# Design review: a helical minibinder for a DnaD domain-containing protein

The target is a bacterial DnaD domain-containing protein, possibly one domain of a longer chain. Its site spans several strands, the neighboring loops and parts of nearby helices, and the binder is an 86-residue miniprotein with two helices joined by an acidic loop. All structures and outcomes here are model predictions, not experimental measurements.

Target sequence: MDERYLRFPRWLEASGLPEKINREIDPQGWLIFRRLVEEDLAQNLFPDWVDYASLDWPNTCGISKENGDRIFHRLGDLGLLEIRDLGETGEFFQYKIAAPLPIPRSPEEVAEGLNESNLPTNPQLWRYWEETKGETKYQKILRLYEKTCGLKMSSRIIEDLVELAEQHPTHHLEKAFAAAREEGVTALGWIRKYLKRVRKDERVQKDWGRPEGLELPEGYSIPGGEGSDREG

Starting binder sequence: SRLENVKRVFKEFLERFQDKAKSQAKRLEALLKEILDDDDDDDDDDDDKKYSKSLLKAFQDRQKNRFKKMQKRFQKYFKKEEKKER

In silico complex, binder last:
């Protein structure tokens, strides 16, 4: 049973990228790209180059070496990969999944890929993930807005979101957008007002001496059969 | 020859694979030590230390297995390529 493999990010499947790759390169292009992402997750707990040998295409994807190599280099041509051919052999490569399309790894996903215990509750591992995941704070606030308020973003809305990202820590932004979703509100003015309230409450809480970042973010799954397919 | 160049680059590729696995393991070990040092030093530390050693060992064992599998596949490849040149 392969319960120790790292999870593939679902938002990437919903992004339209699979359809674009399959249309522009090859009907098997997404299969190849998905496998490259899984290999990155298998080799790297922390971001680094991925070591890859082209003899593995038949073994991992059931395609010929020739076709696998062609699709691999076309992914590079599209800017989805940075590729190095070691010694110009055509056999041994290194690649990176190119920014700004980083593959996020939550601390939970890292811990599950290593073993079966409760390491995901460690706040230091979560903080490290936040620092290394490659998604910028600006990209995150744009995703929070899309999830809460919709896909239409004027240039004025984008400017407002950038300003909010600069003025408020990420966990306050997550809390504010989650509250807006719960209330069914789509107005950015409501979110600004909420953020002022959260900041005031944080100043009161500092009188208690409570350190920040000791707990995992919401979305940590309870171990068990009923909740195993939930997303955080 | 082309085959000799591929064999040479394969040796460099394997060394890089091992060096990366060691670097990843050292970064994990350092992170786990930082996490354990910030706690209040109660009885919970013994369970956390055993768990941390288990995670590090699991990662190292997985990389060792992947390394051995890769060596075997390329040994087969080189035998095939040597036959073609004869």
């Amino acid at each position: 049973m392969d319960e120790r493999y790292l999870r593939f990010p679902r938002w990437l499947e919903a992004s339209g990228l699979p359809e674009k790759i399959n249309r522009e390169i090859d009907p098997q292009g997404w299969l190849i790209f998905r496998r490259l992402v899984e290999e990155d997750l298998a080799q790297n707990l922390f971001p680094d180059w991925v070591d890859y040998a082209s003899l593995d295409w038949p073994n991992t994807c059931g395609i010929s070496k020739e076709n696998g190599d062609r699709i691999f280099h076309r992914l590079g041509d599209l800017g989805l990969l940075e590729i190095r051919d070691l010694g110009e052999t055509g056999e041994f490569f290194q690649y990176k999944i190119a920014a700004p399309l980083p593959i996020p790894r939550s601390p939970e996903e890292v811990a599950e890929g290593l073993n079966e215990s409760n390491l995901p509750t460690n706040p230091q591992l979560w903080r490290y993930w936040e620092e290394t995941k490659g998604e910028t704070k600006y990209q995150k606030i744009l995703r929070l807005y899309e999830k809460t308020c919709g896909l239409k973003m004027s240039s004025r809305i984008i400017e407002d979101l950038v300003e909010l990202a600069e003025q408020h820590p990420t966990h306050h932004l997550e809390k504010a957008f989650a509250a807006a979703r719960e209330e069914g509100v789509t107005a950015l003015g409501w979110i600004r007002k909420y953020l002022k309230r959260v900041r005031k409450d944080e100043r009161v809480q500092k009188d208690w001496g409570r350190p920040e970042g000791l707990e995992l973010p919401e979305g940590y799954s309870i171990p068990g059969g009923e909740g195993s397919d939930r997303e955080g | 020859s082309r085959l000799e160049n591929v064999k040479r680059v394969f040796k460099e590729f394997l060394e890089r694979f091992q060096d990366k696995a060691k670097s990843q393991a050292k970064r994990l070990e350092a992170l786990l030590k930082e996490i354990l040092d910030d706690d209040d030093d109660d009885d919970d530390d013994d369970d956390d230390k055993k768990y941390s050693k288990s995670l590090l060992k699991a990662f190292q064992d997985r990389q060792k297995n992947r390394f051995k599998k890769m060596q075997k596949r390329f040994q087969k490849y080189f035998k095939k390529e040597e036959k073609k040149e004869r």

Each round mutates the working design, the best binder so far, and is judged against it. Mutated positions always belong to the binder.

## 1. Position 51

The mutation is Y to W at position 51, in helix 2, where the tyrosine rests against target N115 and L119. From what the model says, it likely has no effect on binding, and the working design stands. W51 makes no lasting contact, which suggests the tyrosine's packing contributes little.

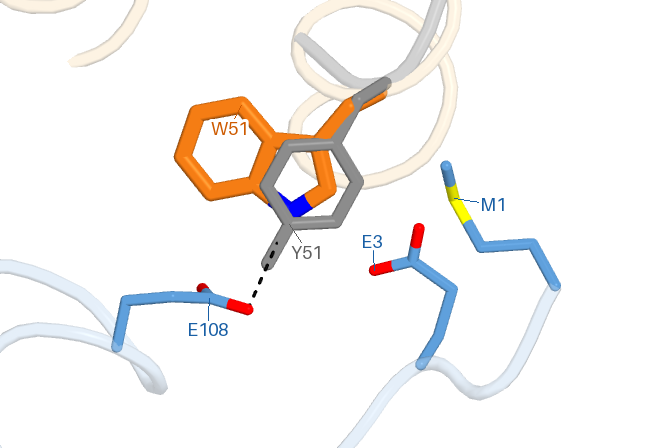
Y to W at position 51 near target M1, E3 and E108, with the old binder overlaid on the new pose, the old side chain gray, the new one orange and target residues blue. In every panel, a dashed line is a polar contact in that particular model; a bond that most other predictions lack is treated as absent in the text.

## 2. Position 17

F to P at position 17 replaces a helix 1 residue that only grazes target Q43 and D51. The interface afterward is plausibly less stable, and the mutation is dropped. The model cannot place the binder reliably. Proline lacks the backbone NH a helix needs, so it probably distorts helix 1.

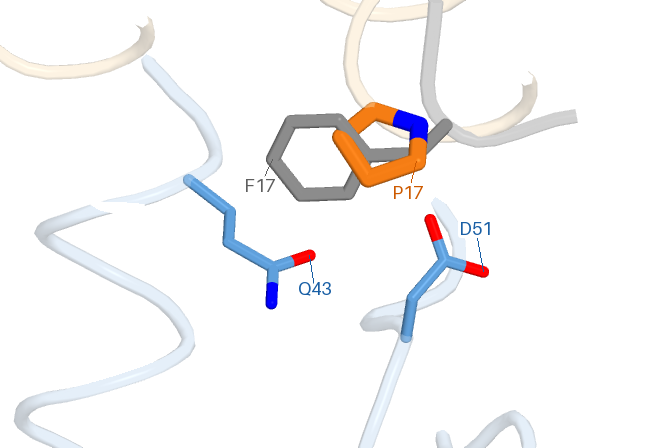
F to P at position 17, with target Q43 and D51.

## 3. Positions 24 and 66

This round pairs Q to N at position 24 with R to K at position 66. Binder Q24 lies against target F46 and hydrogen-bonds to the backbone of L45 and F46, while binder R66 forms a salt bridge with target E39. With both mutations, the binder is predicted to bind far more loosely, and neither is kept. No dependable pose emerges. The shorter asparagine may fail to reach the target backbone, but the two effects cannot be separated here.

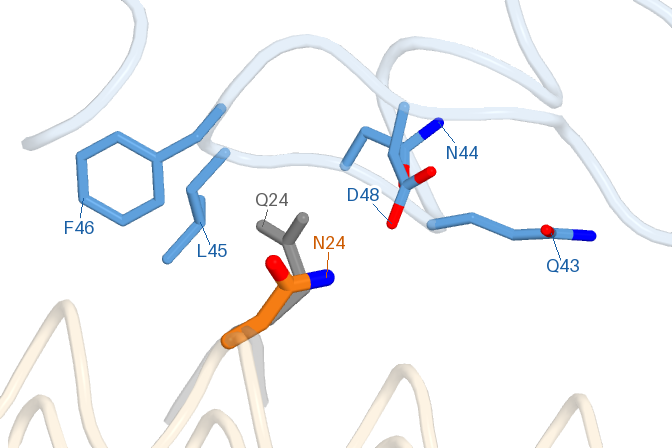
Q to N at position 24, overlaid on the earlier pose, with target N44, L45 and F46.

## 4. Position 9

V to F at position 9 alters a helix 1 residue that contacts target L86, G87, T89 and F92. The model indicates that this likely enhances binding, and the variant becomes the working design. F9 keeps G87, T89 and F92, though both it and binder F13 lose target L86. Binder Q24 gains a hydrogen bond to target N44. The larger ring may cover the target loop more fully, but the contacts offer no clear explanation.

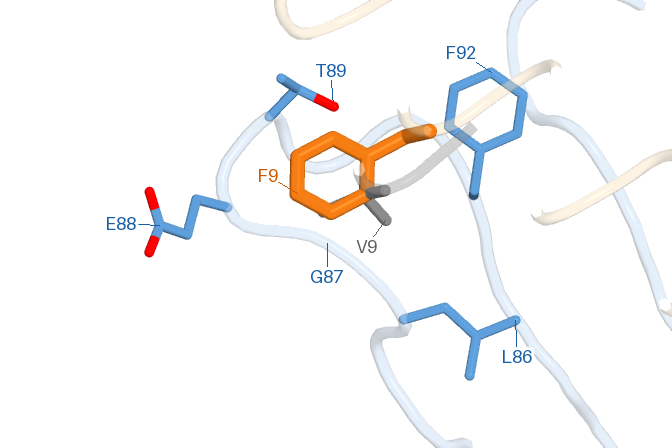
V to F at position 9, with target L86, G87, T89 and F92.

## 5. Position 77

The mutation is Y to W at position 77, where the helix 2 tyrosine leans on target L55. The resulting interface is plausibly less stable, so tyrosine stays. W77 touches the same leucine. Its bulkier ring may fit less well, although the contacts do not show why.

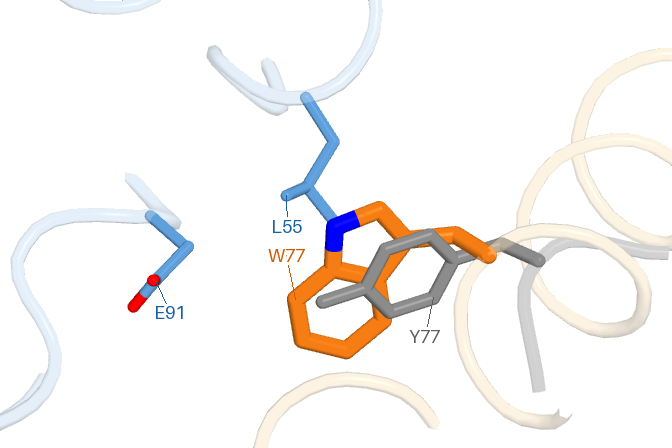
Y to W at position 77, with target L55 and E91.

## 6. Position 27

R to W at position 27 replaces a helix 1 arginine lying against target F46. This variant is expected to bind the target far more loosely and is discarded. Its placement is uncertain. A rigid indole may not fit where the flexible arginine does, and the positive charge may also matter.

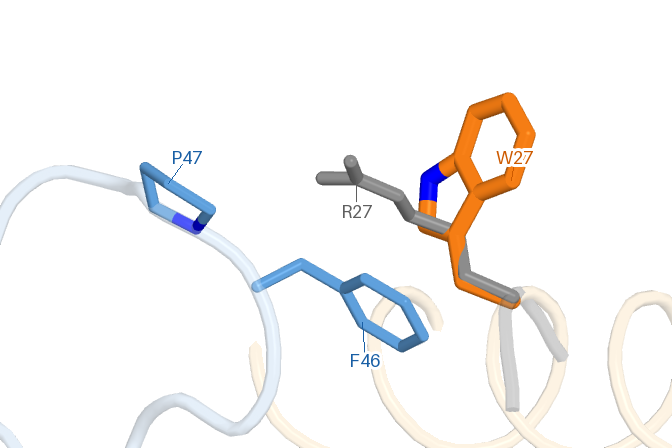
R to W at position 27, overlaid on the earlier pose, with target F46 and P47.

## 7. Positions 16 and 58

R to H at position 16 comes with A to H at position 58. Binder R16 forms a salt bridge with target D51, and binder A58 has no regular partner. From what the model says, the pair likely enhances binding, and both mutations enter the working design.

The binder shifts, and H16 packs against and hydrogen-bonds to target D51 and Q94, while H58 has no consistent contact. Binder V6, F9 and F17 pick up target E91, L86 and Q43, respectively. The compact histidine may let helix 1 settle better, but neither mutation can be credited alone.

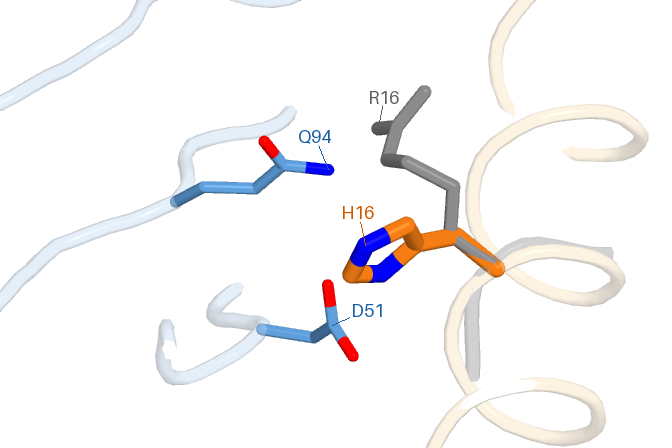
R to H at position 16, with target D51 and Q94 and the old binder overlaid on the new pose.

## 8. Position 56

L to H at position 56 changes a helix 2 residue with no stable target contact. The interface afterward is plausibly far less stable, and leucine is retained. The model finds no trustworthy pose. No lost contact explains this, but the leucine may support the binder's own fold in a way polar histidine cannot.

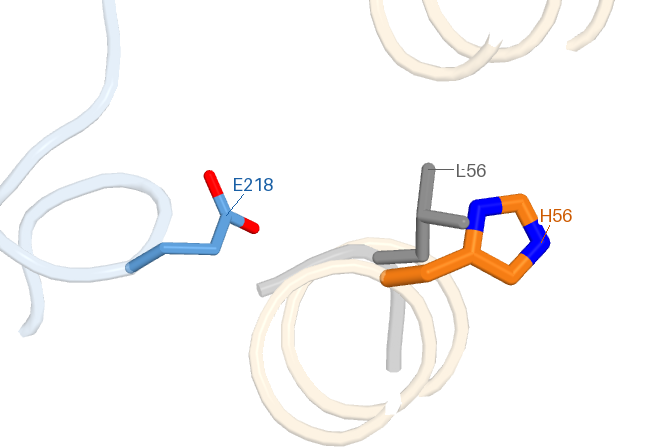
L to H at position 56, overlaid on the earlier pose, with target E218.

## 9. Position 59

F to Y at position 59 adds a hydroxyl to a helix 2 ring that sits against target L45. The variant is predicted to bind about as before and is not adopted. In a shifted pose, Y59 keeps L45 and hydrogen-bonds to the backbone of target Q43. Binder K20 gains packing with Q43, while binder H16 loses it with target Q94. The new bond may merely repay the cost of taking a hydroxyl out of water.

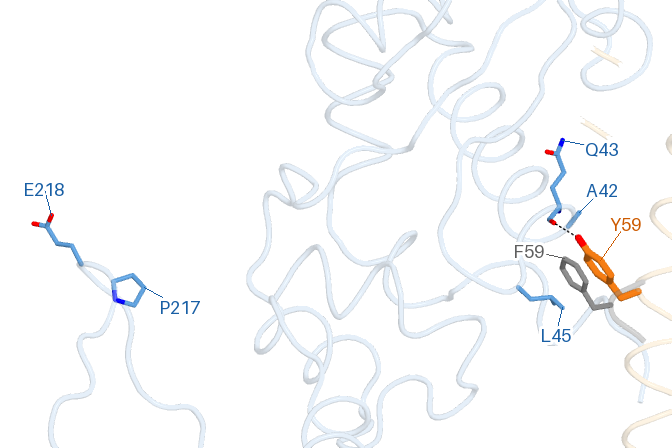
F to Y at position 59, with target A42, Q43 and L45.

## 10. Position 9

F to D at position 9 replaces the ring contacting target L86, G87, T89 and F92 with a small acid. According to the model, this likely enhances binding, and D9 joins the working design.

The pose shifts. D9 still touches G87, T89 and F92, and it hydrogen-bonds to T89 and to the backbone of target E88 and T89. Binder R8 forms a salt bridge with E88, and binder V6 and H16 reach T89 and L86, respectively. H16 gives up target D51, and binder F13 loses target A53. A carboxylate can accept hydrogen bonds from a loop's exposed NH groups, which probably makes it a better anchor than valine or phenylalanine.

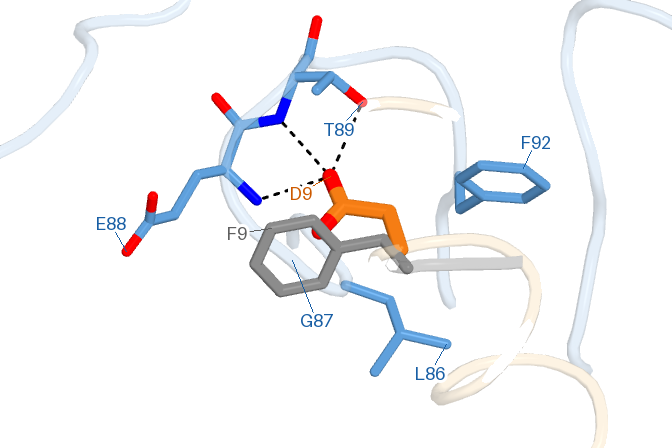
F to D at position 9, with target G87, E88, T89 and F92 and the old binder overlaid on the new pose.

## 11. Positions 23 and 39

S to K at position 23, in helix 1, accompanies D to A at position 39, in the loop. Neither original residue holds onto the target. The interface is plausibly as stable as before, and the working design is unchanged. K23 finds no partner, and A39 only brushes target K152. Binder H16 gains hydrogen bonds to target D51 and Q94, with no evident benefit.

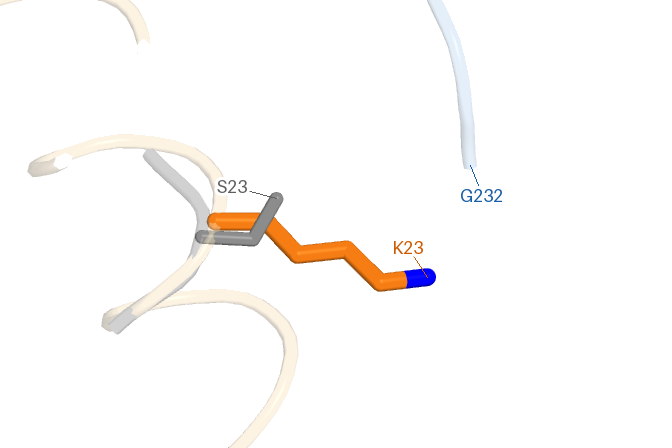
S to K at position 23, with target G232 and the old binder overlaid on the new pose.

## 12. Position 34

E to Q at position 34 removes a helix 1 charge that has no regular target partner. The binder is expected to bind as before, so glutamate stays. Q34 is likewise unengaged, which probably explains the tolerance. Elsewhere, binder H16 gains a hydrogen bond to target Q94, while binder R8 and L28 lose target E88 and F46, respectively.

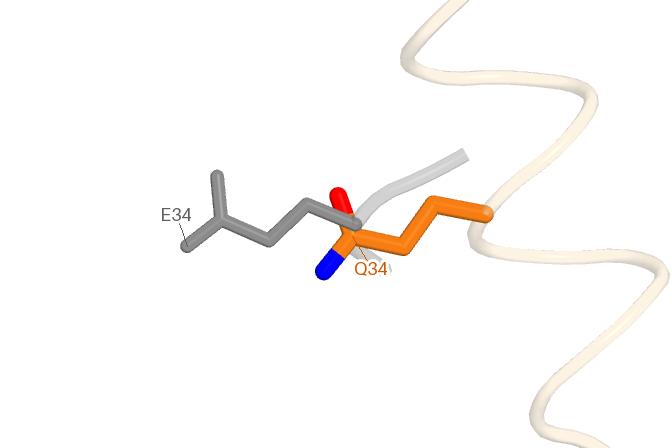
E to Q at position 34, with no target residue close enough to draw.

## 13. Positions 62 and 66

This round combines R to E at position 62 with R to K at position 66. Binder R62 rests on target Y5, and binder R66 pairs with target E39. From what the model says, the combination likely has no effect on binding, and it is set aside. The pose moves and E62 loses Y5, but K66 preserves the salt bridge. Lysine's adequacy here hints that position 24 drives the loss in round 3, though the surrounding design differs.

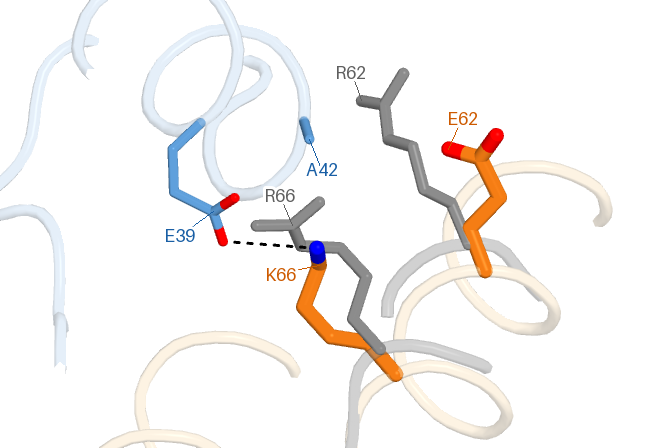
R to E at position 62 and R to K at position 66, with target E39 and A42 and the old binder overlaid on the new pose.

## 14. Position 39

D to A at position 39 now appears alone, at a loop residue with no persistent target contact. The interface is plausibly as stable as before, and the mutation is not kept. The pose shifts, but A39 remains unengaged. One charge in such an acidic loop seems dispensable.

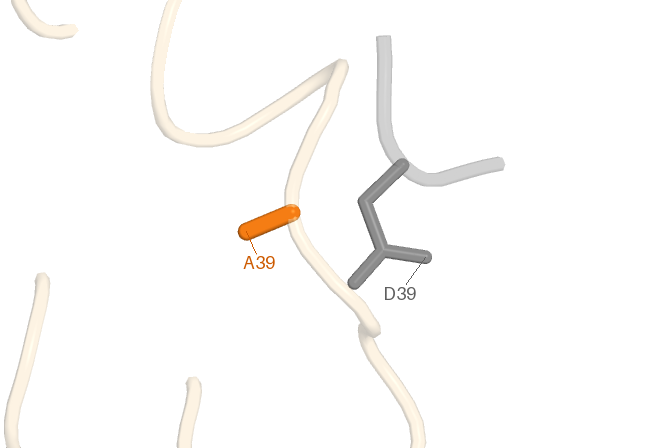
D to A at position 39, with no target residue close enough to draw.

## 15. Positions 48 and 74

D to N at position 48 is paired with F to Y at position 74, both in helix 2. Binder D48 has no steady partner, while binder F74 nestles against target A53, L55 and F92. Predicted binding stays about the same, as does the working design. Despite a shifted pose, N48 remains free and Y74 keeps the same partners, so this patch appears to accept either ring.

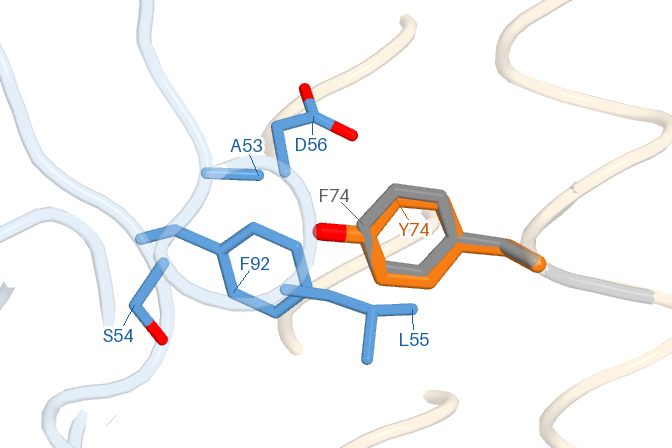
F to Y at position 74, with target A53, L55 and F92 and the old binder overlaid on the new pose.

## 16. Positions 2 and 59

The mutations are R to E at position 2 and F to L at position 59. Binder R2 forms a salt bridge with target E91 and hydrogen-bonds to the backbone of target T89, while binder F59 contacts target L45. The model suggests that together they likely diminish binding, and both are dropped.

In the shifted pose, E2 loses both interactions, L59 retains L45, and binder R27 gains a hydrogen bond to the backbone of target P47. Placing an acid near E91 is a likely cost, but the smaller side chain at 59 may contribute too.

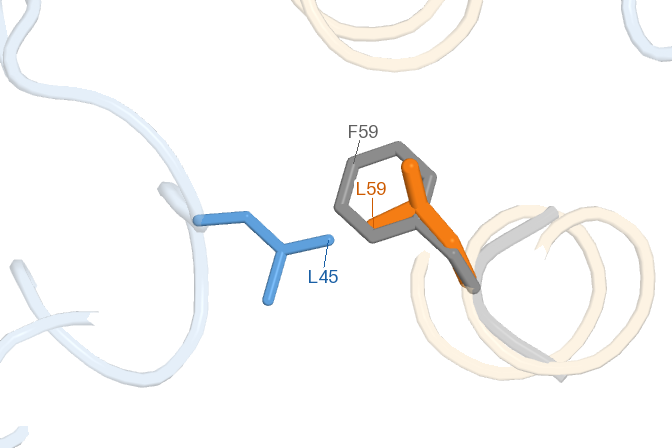
F to L at position 59, with target L45 and the old binder overlaid on the new pose.

## 17. Positions 9 and 27

D to I at position 9 comes with R to V at position 27. Binder D9 touches target G87, T89 and F92 and hydrogen-bonds to E88 and T89, while binder R27 lies against target F46. The resulting interface is plausibly far less stable, and neither mutation is kept.

The binder shifts. I9 contacts L86, T89 and F92 without the hydrogen bonds, and V27 still touches F46. Binder R2 loses target T89 and E91, and binder V6 loses T89. The polar grip on this loop seems to come undone, although valine at 27 may share responsibility.

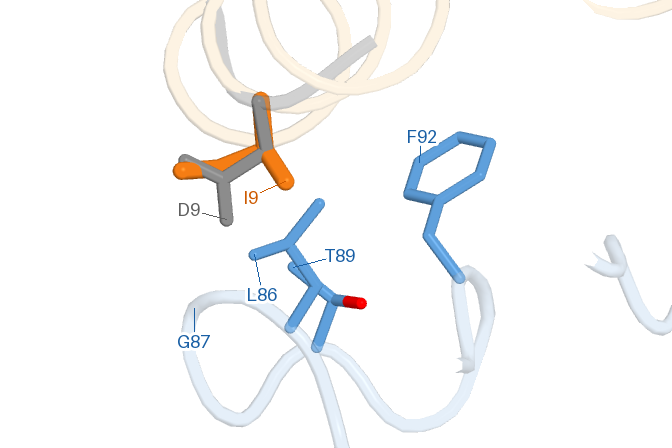
D to I at position 9, with target L86, G87, T89 and F92 and the old binder overlaid on the new pose.

## 18. Position 31

L to F at position 31 enlarges a helix 1 residue that meets target F46, P107 and V110. The variant is predicted to bind as before, and leucine stays. As the pose shifts, F31 keeps only F46, and binder R8 loses its salt bridge to target E88. Hydrophobic contact with F46 may be enough here.

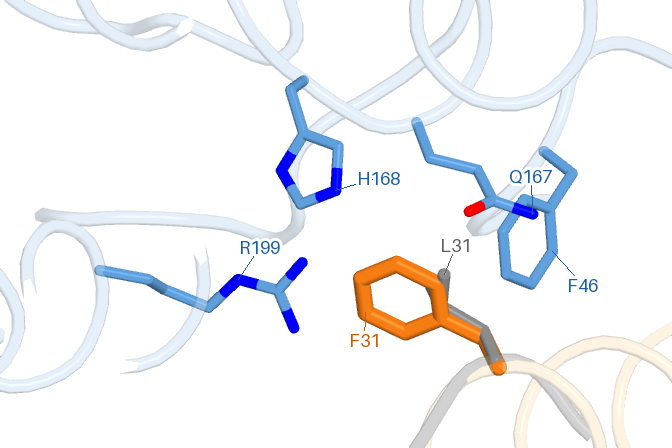
L to F at position 31, with target F46, Q167, H168 and R199.

## The resulting design

The best design comes from round 10 and carries V to D at position 9, R to H at position 16 and A to H at position 58. It is predicted to bind far better than the start, with a confidently modelled interface. In this complex, binder H16 rests on target L86, and binder H58 packs against and hydrogen-bonds to target R4.

Final binder sequence: SRLENVKRDFKEFLEHFQDKAKSQAKRLEALLKEILDDDDDDDDDDDDKKYSKSLLKHFQDRQKNRFKKMQKRFQKYFKKEEKKER

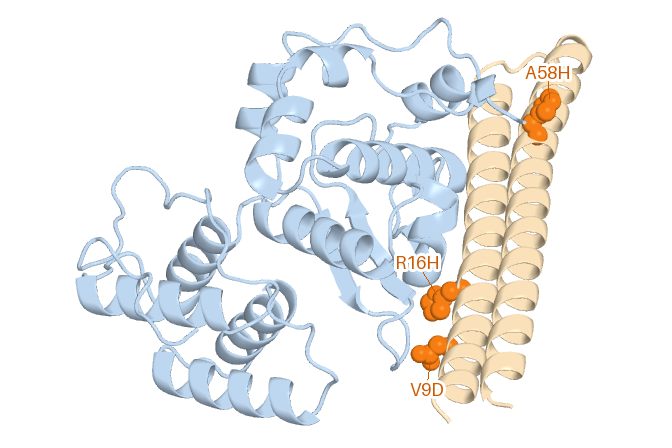
The whole final complex, with the target pale blue, the binder pale orange and the side chains that differ from the start as orange spheres.

## What this target wants

The predictions favor a polar grip on the target loop from G87 to E91. Aspartate at binder position 9 has the clearest support, with R2 and R8 alongside it pairing with target E91 and E88. Histidines at binder positions 16 and 58 are favored as a pair.

Hydrophobic packing surrounds target F92, through binder V6, F10, F13 and F74, and continues with binder Y77 on target L55. Around target L45 and F46, the models favor the long R27 and nonpolar L28, L31 and F59 of the binder. Binder K20 and Q24 supply hydrogen bonds to that loop, and positive side chains at 66 and 73 meet target E39 and D56. Tyrosine appears acceptable at binder positions 59 and 74, as does phenylalanine at 31, while changes at 23, 34, 39, 48, 51 and 62 make little predicted difference.

The predictions argue against proline at binder position 17, tryptophan at 27 or 77, and histidine at 56. Asparagine at 24, glutamate at 2, leucine at 59, isoleucine at 9 and valine at 27 also call for caution, though each appears only alongside another mutation.